Tuning a minibinder against a fly lipase domain

Our target is a lipase domain-containing protein from Schizophora: MLFKSSSAEEHKSVDITKCSNEKISMIFHGWMESCNTNWVIKLRERLTYHRGGCIICIDYGYWADENYLKLWRNFDIITEVLYKEILSLIHKGLNPRQSFLFGFSYGGHIVSTIGRRLPSKYKFKKIDICDMAGPGFDFFTDHNHKDAADNVQCYSSSIDKGSRFYNCHQNIRLGQCGYTQPASLTQSLYSSHGLCVQIYINAFDHPFYALQNPPRWCATANPAQNLPKYFTIGYKESGYRHIHGDIFVPTGLQYPYNLSKKQLARFQALHGY

We start from this 64-residue minibinder: MKRIRISDNTELEITDDGALRLRYGNTIIQIRELSDGSYLITAVHTDEDGFISFAVYIPRLPRR

Predicted starting complex, target first:
């Protein structure tokens, strides 16, 4: 089931009675986006197949279709409206303990802020965030994303658009240290920032292997070390609950952007020293 | 976008978003100034066995 919230001043009430006792997924899009954005549709389809239950897209596209400075200034207003909507859904039967939330960029800050603000009895089970927005947030934002849910997993794909703080339970640093994707240099339909959601979606069907140890030149304050050989990342991986810290995942030049085992071994040899 | 061919295997480009990109044979190097005045240098080199890549982040003093 798909729901939309049209604006901070105007939002559509949704009937979730068909979703009682169902698994819930919620998707929060980014700047200049909406629930009709192509990756949102693709992610909804993958979640329908692999998770099931009801899927709610939080559409703040009216607000998101502004210049970035204006959107950033409206963060508290947008978050307050969406927080009240989420509380209303919970009171109408949405079970936070059966909920998965996904946020991209600006939507990552929305989902983390709502999750941290909810009373502990309404704590979400799982939040995944793709390339949480950096500009405007990193300098003046002081919050612990880990408090937003039982498990908060963040994917970093760009340093120019994404946050430079790696303060989730798992910080999956895609490509080159999580700073950039190699595909963005060679040929790509997507920026390094946009590749985060494409890689997250592709990981439903293609293995993205983590390096067993952090690359020598990637700065990390909390490295995950001695990972299992061929440890995969993504929504379907259940072993991450025992792994906290920075996880480094090299990415390829072409769709679907994962590396073969041969290329991974080459990267481990070059980066391990 | 501005693009200048220096030789058969060397090309310099300023991307639409202002990064400096050098193509030298099978190597691409890009230099980007970030919004806080820091820099990101990235490279990809392709060969017969696949590719290698790296990135260097050059910080500046944070503003308060």
């Amino acid at each position: 089931m798909l729901f939309k919230s049209s604006s901070a001043e105007e939002h559509k009430s949704v009937d979730i009675t068909k979703c009682s006792n169902e698994k819930i997924s919620m998707i929060f899009h980014g700047w200049m986006e909406s629930c009709n954005t192509n990756w949102v549709i693709k992610l909804r389809e993958r979640l329908t197949y692999h998770r099931g239950g009801c899927i709610i897209c939080i559409d703040y596209g009216y607000w998101a279709d502004e210049n970035y400075l204006k959107l950033w200034r409206n963060f508290d207003i947008i978050t307050e409206v969406l927080y009240k909507e989420i509380l209303s859904l919970i009171h109408k039967g949405l079970n936070p303990r059966q909920s998965f939330l996904f946020g991209f960029s600006y939507g990552g800050h929305i989902v983390s802020t709502i999750g941290r603000r909810l009373p502990s009895k309404y704590k979400f089970k799982k939040i995944d965030i793709c390339d949480m927005a950096g500009p405007g947030f990193d300098f003046f934002t002081d919050h612990n994303h880990k408090d937003a849910a039982d498990n908060v997993q963040c994917y970093s794909s760009s340093i120019d658009k994404g946050s430079r703080f790696y303060n989730c339970h798992q910080n999956i640093r895609l490509g080159q240290c999580g700073y950039t994707q190699p595909a963005s240099l060679t040929q790509s339909l997507y920026s390094s920032h946009g590749l985060c959601v494409q890689i997250y979606i592709n990981a439903f069907d293609h293995p993205f292997y983590a390096l067993q140890n952090p690359p020598r030149w990637c700065a990390t304050a909390n490295p995950a070390q001695n990972l299992p050989k061929y440890f995969t990342i993504g929504y379907k991986e259940s072993g991450y609950r025992h792994i906290h810290g920075d996880i480094f995942v090299p990415t390829g030049l072409q769709y679907p952007y994962n590396l073969s085992k041969k290329q991974l071994a080459r990267f481990q040899a070059l980066h391990g020293y | 976008m501005k693009r200048i061919r220096i030789s058969d295997n060397t090309e310099l480009e300023i991307t639409d978003d202002g990064a400096l990109r050098l193509r030298y044979g099978n190597t691409i190097i890009q230099i980007r100034e970030l919004s806080d005045g820091s820099y990101l240098i990235t490279a990809v080199h392709t060969d017969e066995d696949g590719f290698i890549s790296f990135a260097v982040y050059i910080p500046r003093l944070p503003r308060r």

The binder lays its strands across a site of helices and loops. There the target offers a greasy patch around Pro182, Leu185, Leu253 and Phe267, another at Ile159 and Tyr179, and charges at Asp160, Arg164 and Arg266. Nothing here is measured: every structure and effect is a prediction. Each trial mutates the best design so far, the incumbent. Mutated residues always belong to the binder, and the partners they touch to the target.

We begin with R32E, V44F, F51W and R64M. Arg32 grazes Asp160, Val44 and Phe51 sit against the patch around Pro182 and Leu253, and Arg64 has no regular partner. Where these mutations are made, predicted affinity falls sharply. No reliable pose emerges, so we can only suspect that two enlarged side chains crowd the patch, or that Asp160 repels the new glutamate.

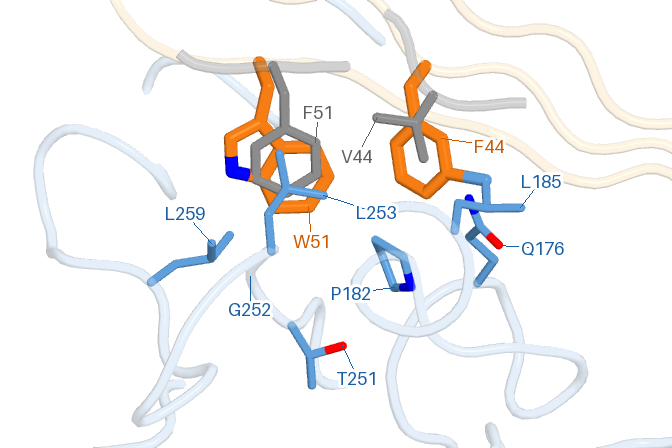
F51W and V44F near target Pro182, Leu185 and Leu253, with old side chains gray, new ones orange and target residues blue. These views use one predicted model apiece and draw its polar contacts as dashes; only those that persist from model to model count as bonds in the text.

The second trial pairs Q30E with T42S. Both old residues lean on Leu185, and Thr42 also on Thr180. In the model, the pair seems to help binding, and we keep both. Glu30 stays on Leu185, Ser42 makes only light contact, and the binder's Arg21 gains a hydrogen bond to the backbone of target Ser184. The binder may be settling differently, but we cannot credit either mutation alone.

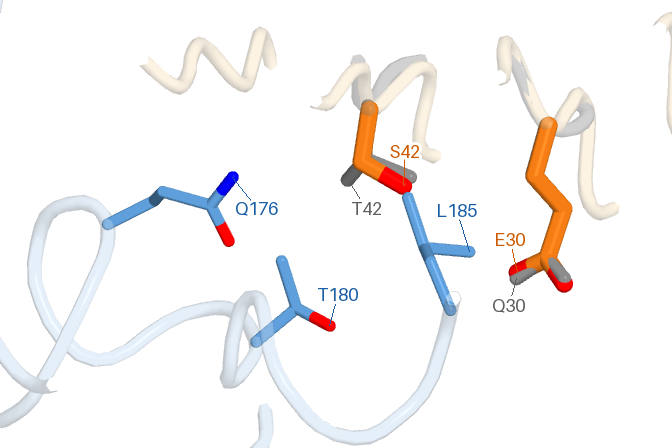
T42S and Q30E beside target Gln176, Thr180 and Leu185.

Next comes S53A. Ser53 touches Gln176 and has a backbone hydrogen bond to His271. With this mutation, the predicted association improves, and Ala53 joins the incumbent. It lies against Gln176, Pro182 and Phe267, while the binder's Phe51 reaches Gln263. Although backbone hydrogen bonds to Gln176 disappear elsewhere, a methyl group probably suits this nonpolar corner better than a hydroxyl does.

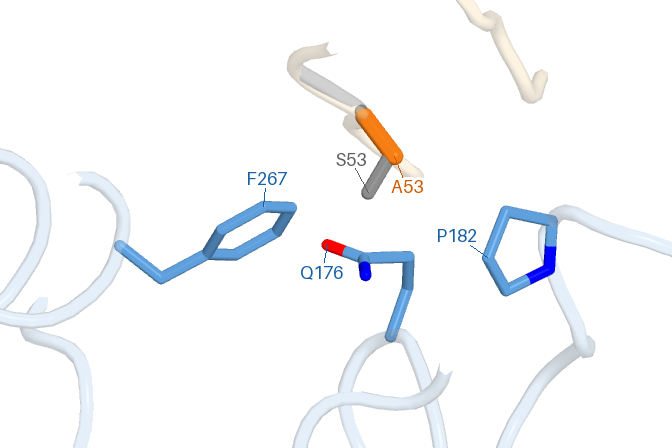
S53A with target Gln176, Pro182 and Phe267.

Now consider F54H, where Phe54 rests on Trp217. The computed verdict is inconsequential, so the incumbent stays. Histidine touches the same tryptophan, suggesting that either flat ring will serve.

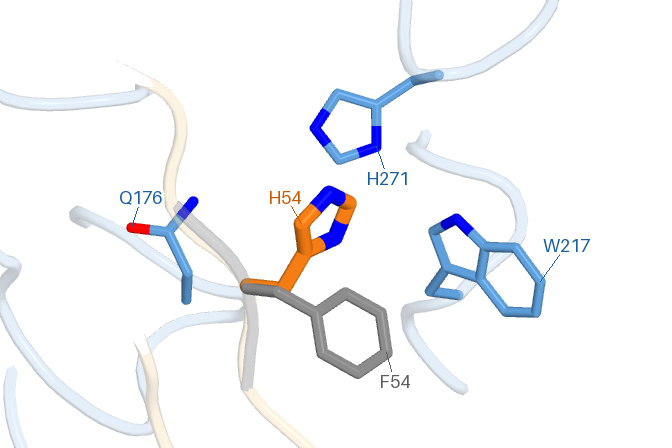
F54H with target Gln176, Trp217 and His271.

The fifth trial combines R21Q, I28L, E30M and D49Q. Arg21, Ile28 and Glu30 all meet Leu185, Arg21 also bonds to Ser184, and Asp49 brushes Gln263 and Arg266. Here the mutations lower predicted binding. Leu28 and Met30 still cover Leu185, and Gln49 skims Arg266, but Gln21 loses the hydrogen bond. That loss is a plausible cause, though it is not isolated.

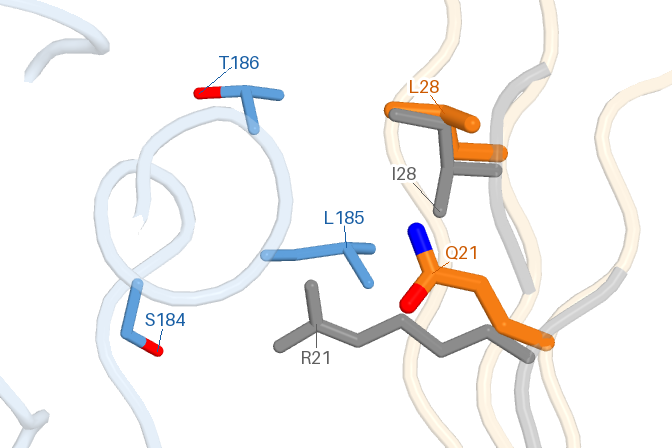
I28L and R21Q near target Ser184, Leu185 and Thr186.

Then we have E30Q, S42T and A53S, restoring the starting residues near Leu185 and Pro182, together with A55P, whose alanine touches Gln176. Where these are made, modelled affinity drops steeply. Pro55 reaches Cys177 and Tyr179 as well, but Ser53 lacks alanine's contact with Pro182 and Phe267, and the binder's Phe51 also leaves Phe267. Earlier gains are presumably undone, and proline, lacking a backbone NH, may disturb the strand.

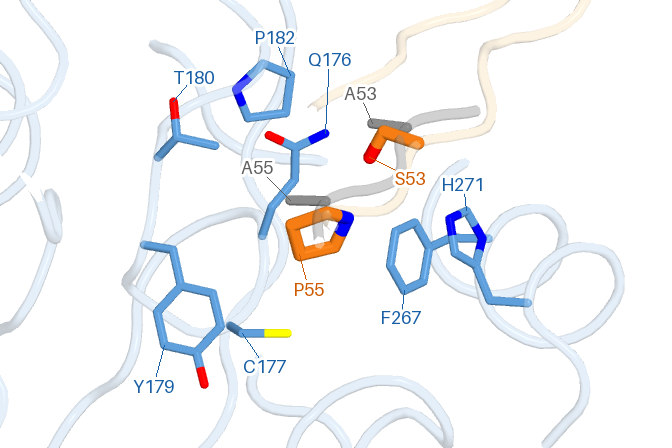
A53S and A55P among target Gln176, Cys177, Tyr179, Pro182 and Phe267.

The seventh trial makes D36E, D47E, F54Y and Y57F. The aspartates form salt bridges with Arg164 and Arg266 respectively, Phe54 meets Trp217, and Tyr57 lies on Ile159 and Tyr179 while hydrogen bonding to Arg164. The set seems not to matter for predicted binding, and is dropped. Both salt bridges survive, Tyr54 adds His271, and Phe57 keeps its packing without the hydrogen bond. Conserving charges and rings apparently preserves what is needed.

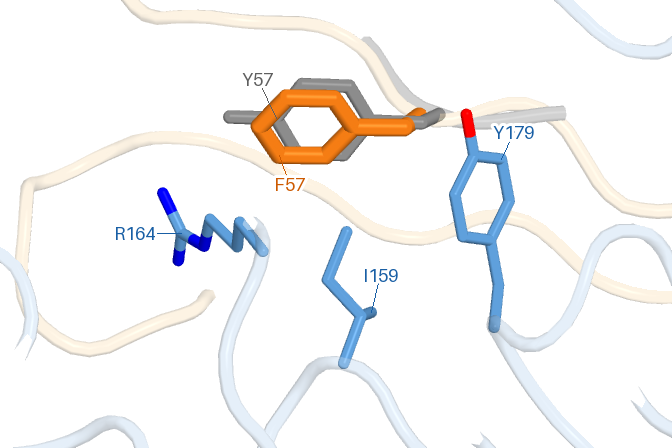
Y57F beside target Ile159, Arg164 and Tyr179.

We turn to F51N. Phe51 nestles among Pro182, Gly252, Leu253, Leu259, Gln263 and Phe267. With this mutation, the computed association deteriorates. Asn51 retains only Leu253, and the binder's Val44 loses that leucine. A small polar amide probably cannot fill this hydrophobic pocket.

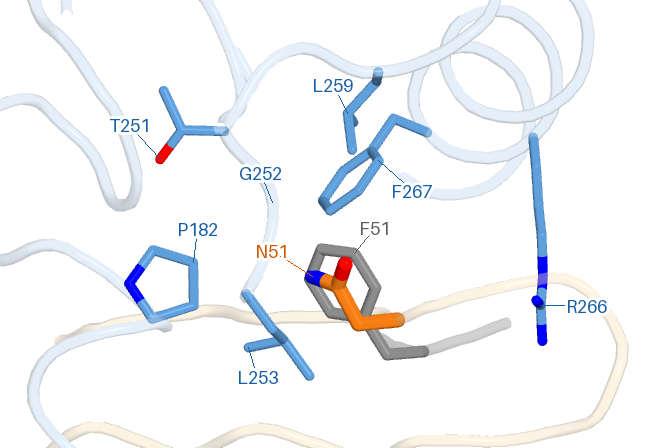
F51N with target Pro182, Gly252, Leu253, Leu259 and Phe267.

The ninth trial joins F54H, at the Trp217 contact, to Y57I, at the tyrosine touching Ile159, Arg164 and Tyr179. The predicted verdict is little change, and the incumbent stands. His54 holds Trp217, and Ile57 keeps Ile159 and Tyr179 but releases Arg164. The binder's Arg32 gains a salt bridge to target Asp160, though the binder's Asp17 also nears that negative charge. Nonpolar packing seems sufficient at position 57.

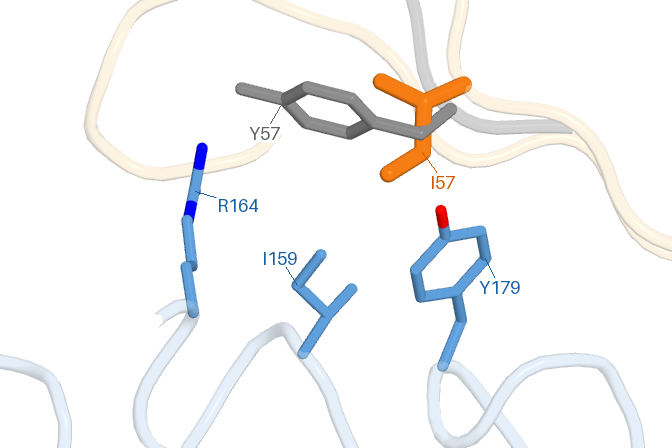
Y57I with target Ile159, Arg164 and Tyr179.

Now F54H and Y57I return, replacing the same rings, with S35W and D47A. Ser35 sits in a loop without a steady partner, and Asp47 pairs with Arg266. Here the mutations raise predicted binding, and all are carried forward. Trp35 spreads over Gly134, Pro135, Asp138 and Phe139, while Ala47 gives up the salt bridge. His54 touches Trp217 and His271, and Ile57 packs as in the last trial. Since those two were neutral together, the gain likely comes from S35W, D47A or both. The surface newly covered by tryptophan is the natural explanation.

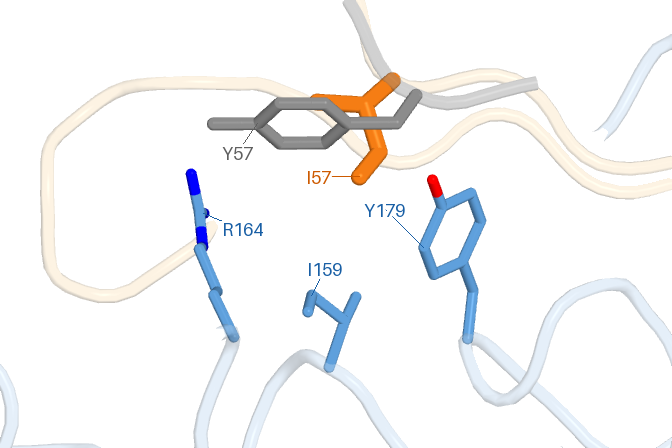
Y57I near target Ile159, Arg164 and Tyr179.

Next are V44F and A55L. Val44 contacts Pro182, Leu185 and Thr186, and Ala55 contacts Gln176. Where both are enlarged, expected affinity plunges. Phe44 adds Leu253 and Leu55 adds Tyr179, yet the binder's Phe51 loses Gly252 and Leu259. The extra bulk may lever that ring partly out of its pocket.

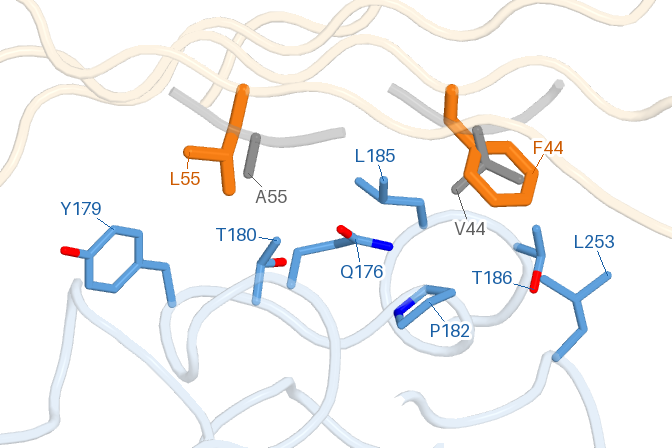
V44F and A55L near target Gln176, Tyr179, Pro182, Leu185 and Leu253.

The twelfth trial is I28Y, at an isoleucine lying on Leu185 and Thr186. It seems to make little difference to modelled binding, so we keep isoleucine. Tyrosine covers the same residues, suggesting that this spot has room but offers little extra to grip.

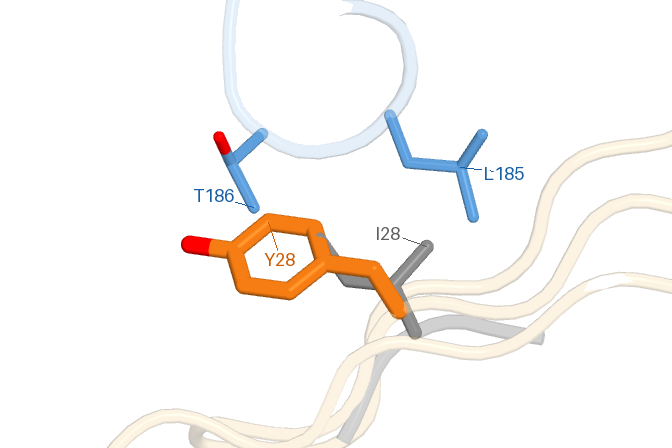
I28Y against target Leu185 and Thr186.

Now take R21Y and D49Y. Arg21 bonds to the Ser184 backbone and touches Leu185, while Asp49 now forms a salt bridge with Arg266. With this pair, the predicted association weakens. Tyr21 has no lasting contact, and Tyr49 trades the salt bridge for a backbone hydrogen bond to Arg266 and packing against that arginine and Leu270. The new packing apparently cannot repay the lost polar interactions.

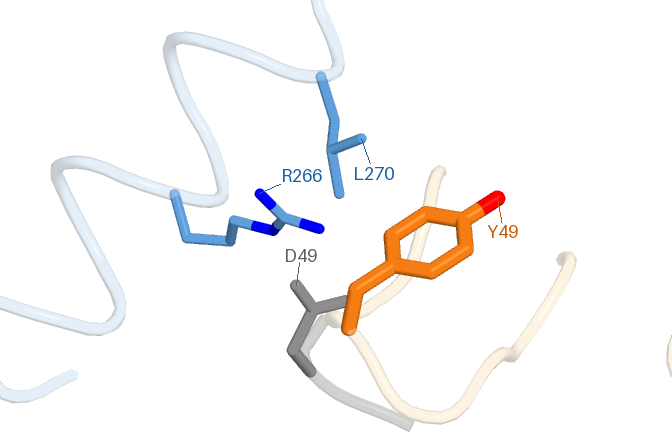
D49Y beside target Arg266 and Leu270.

The fourteenth trial brings R32L, D36A, S38R and F51W. Arg32 pairs with Asp160, Asp36 and Ser38 both engage Arg164, and Phe51 fills its pocket. The computed verdict is severely detrimental. With no trustworthy pose, we have no new contacts to read. Removing salt bridges, placing arginine near Arg164 and overfilling the pocket could each contribute.

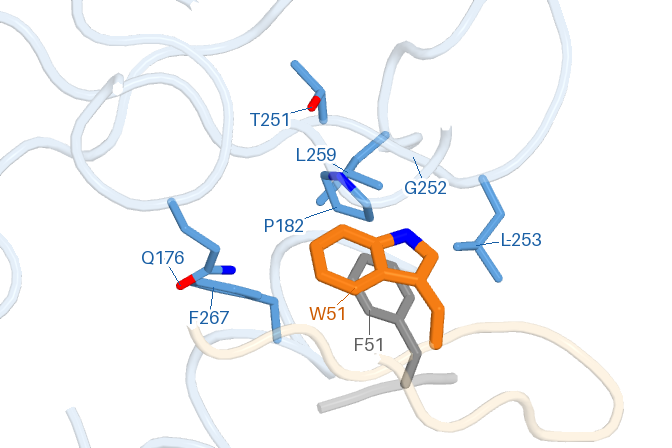
F51W with target Pro182, Gly252, Leu253, Leu259 and Phe267.

Then come R32M, D49E, F51M and A53V. Arg32 and Asp49 bridge to Asp160 and Arg266 respectively, Phe51 occupies the pocket, and Ala53 touches Gln176, with backbone bonds to it and His271. Here the mutations reduce predicted binding. Val53 reaches Pro182 and Phe267, but neither Met32 nor Glu49 forms a salt bridge, and Met51 misses Gly252 and Leu259. Poorer charge pairing and a less well filled pocket may share the blame.

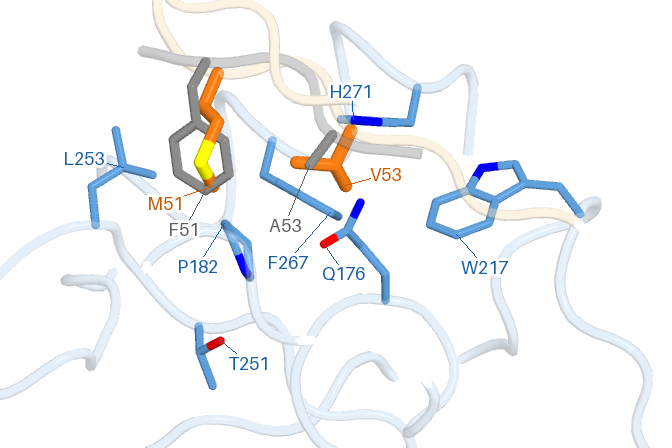
F51M and A53V near target Gln176, Pro182, Leu253, Phe267 and His271.

The best design is therefore that of the tenth trial, carrying Q30E, S35W, T42S, D47A, S53A, F54H and Y57I. It is predicted to bind far better than the start, with a confidently modelled interface. Its sequence is: MKRIRISDNTELEITDDGALRLRYGNTIIEIRELWDGSYLISAVHTAEDGFIAHAVIIPRLPRR

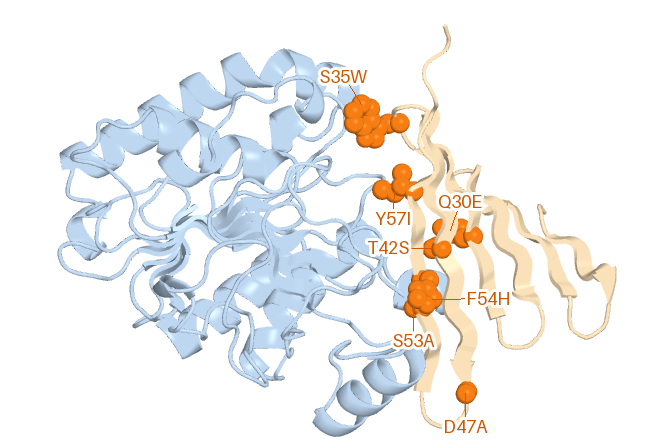
The final complex, with the target pale blue, the binder pale orange and side chains that differ from the start as orange spheres.

So what does this target want from a binder? The predictions favor phenylalanine at position 51, in the pocket by the target's Pro182, Leu253 and Phe267, with compact neighbors: valine at 44 and alanine at 53 and 55. They favor tryptophan at 35 over target Pro135 and Phe139, and glutamate at 30 with serine at 42, although these arrived in combinations. Positions 28 and 57 accept aliphatic or aromatic packing, and 54 accepts several rings.

Around that core, they favor keeping the binder's Arg21, Arg32, Asp36 and Asp49, facing the target's Ser184, Asp160, Arg164 and Arg266 respectively. They argue against a small polar residue at 51 and, on evidence from combined mutations only, against tryptophan there, bulk at 44, leucine or proline at 55, and stripping away those polar partners.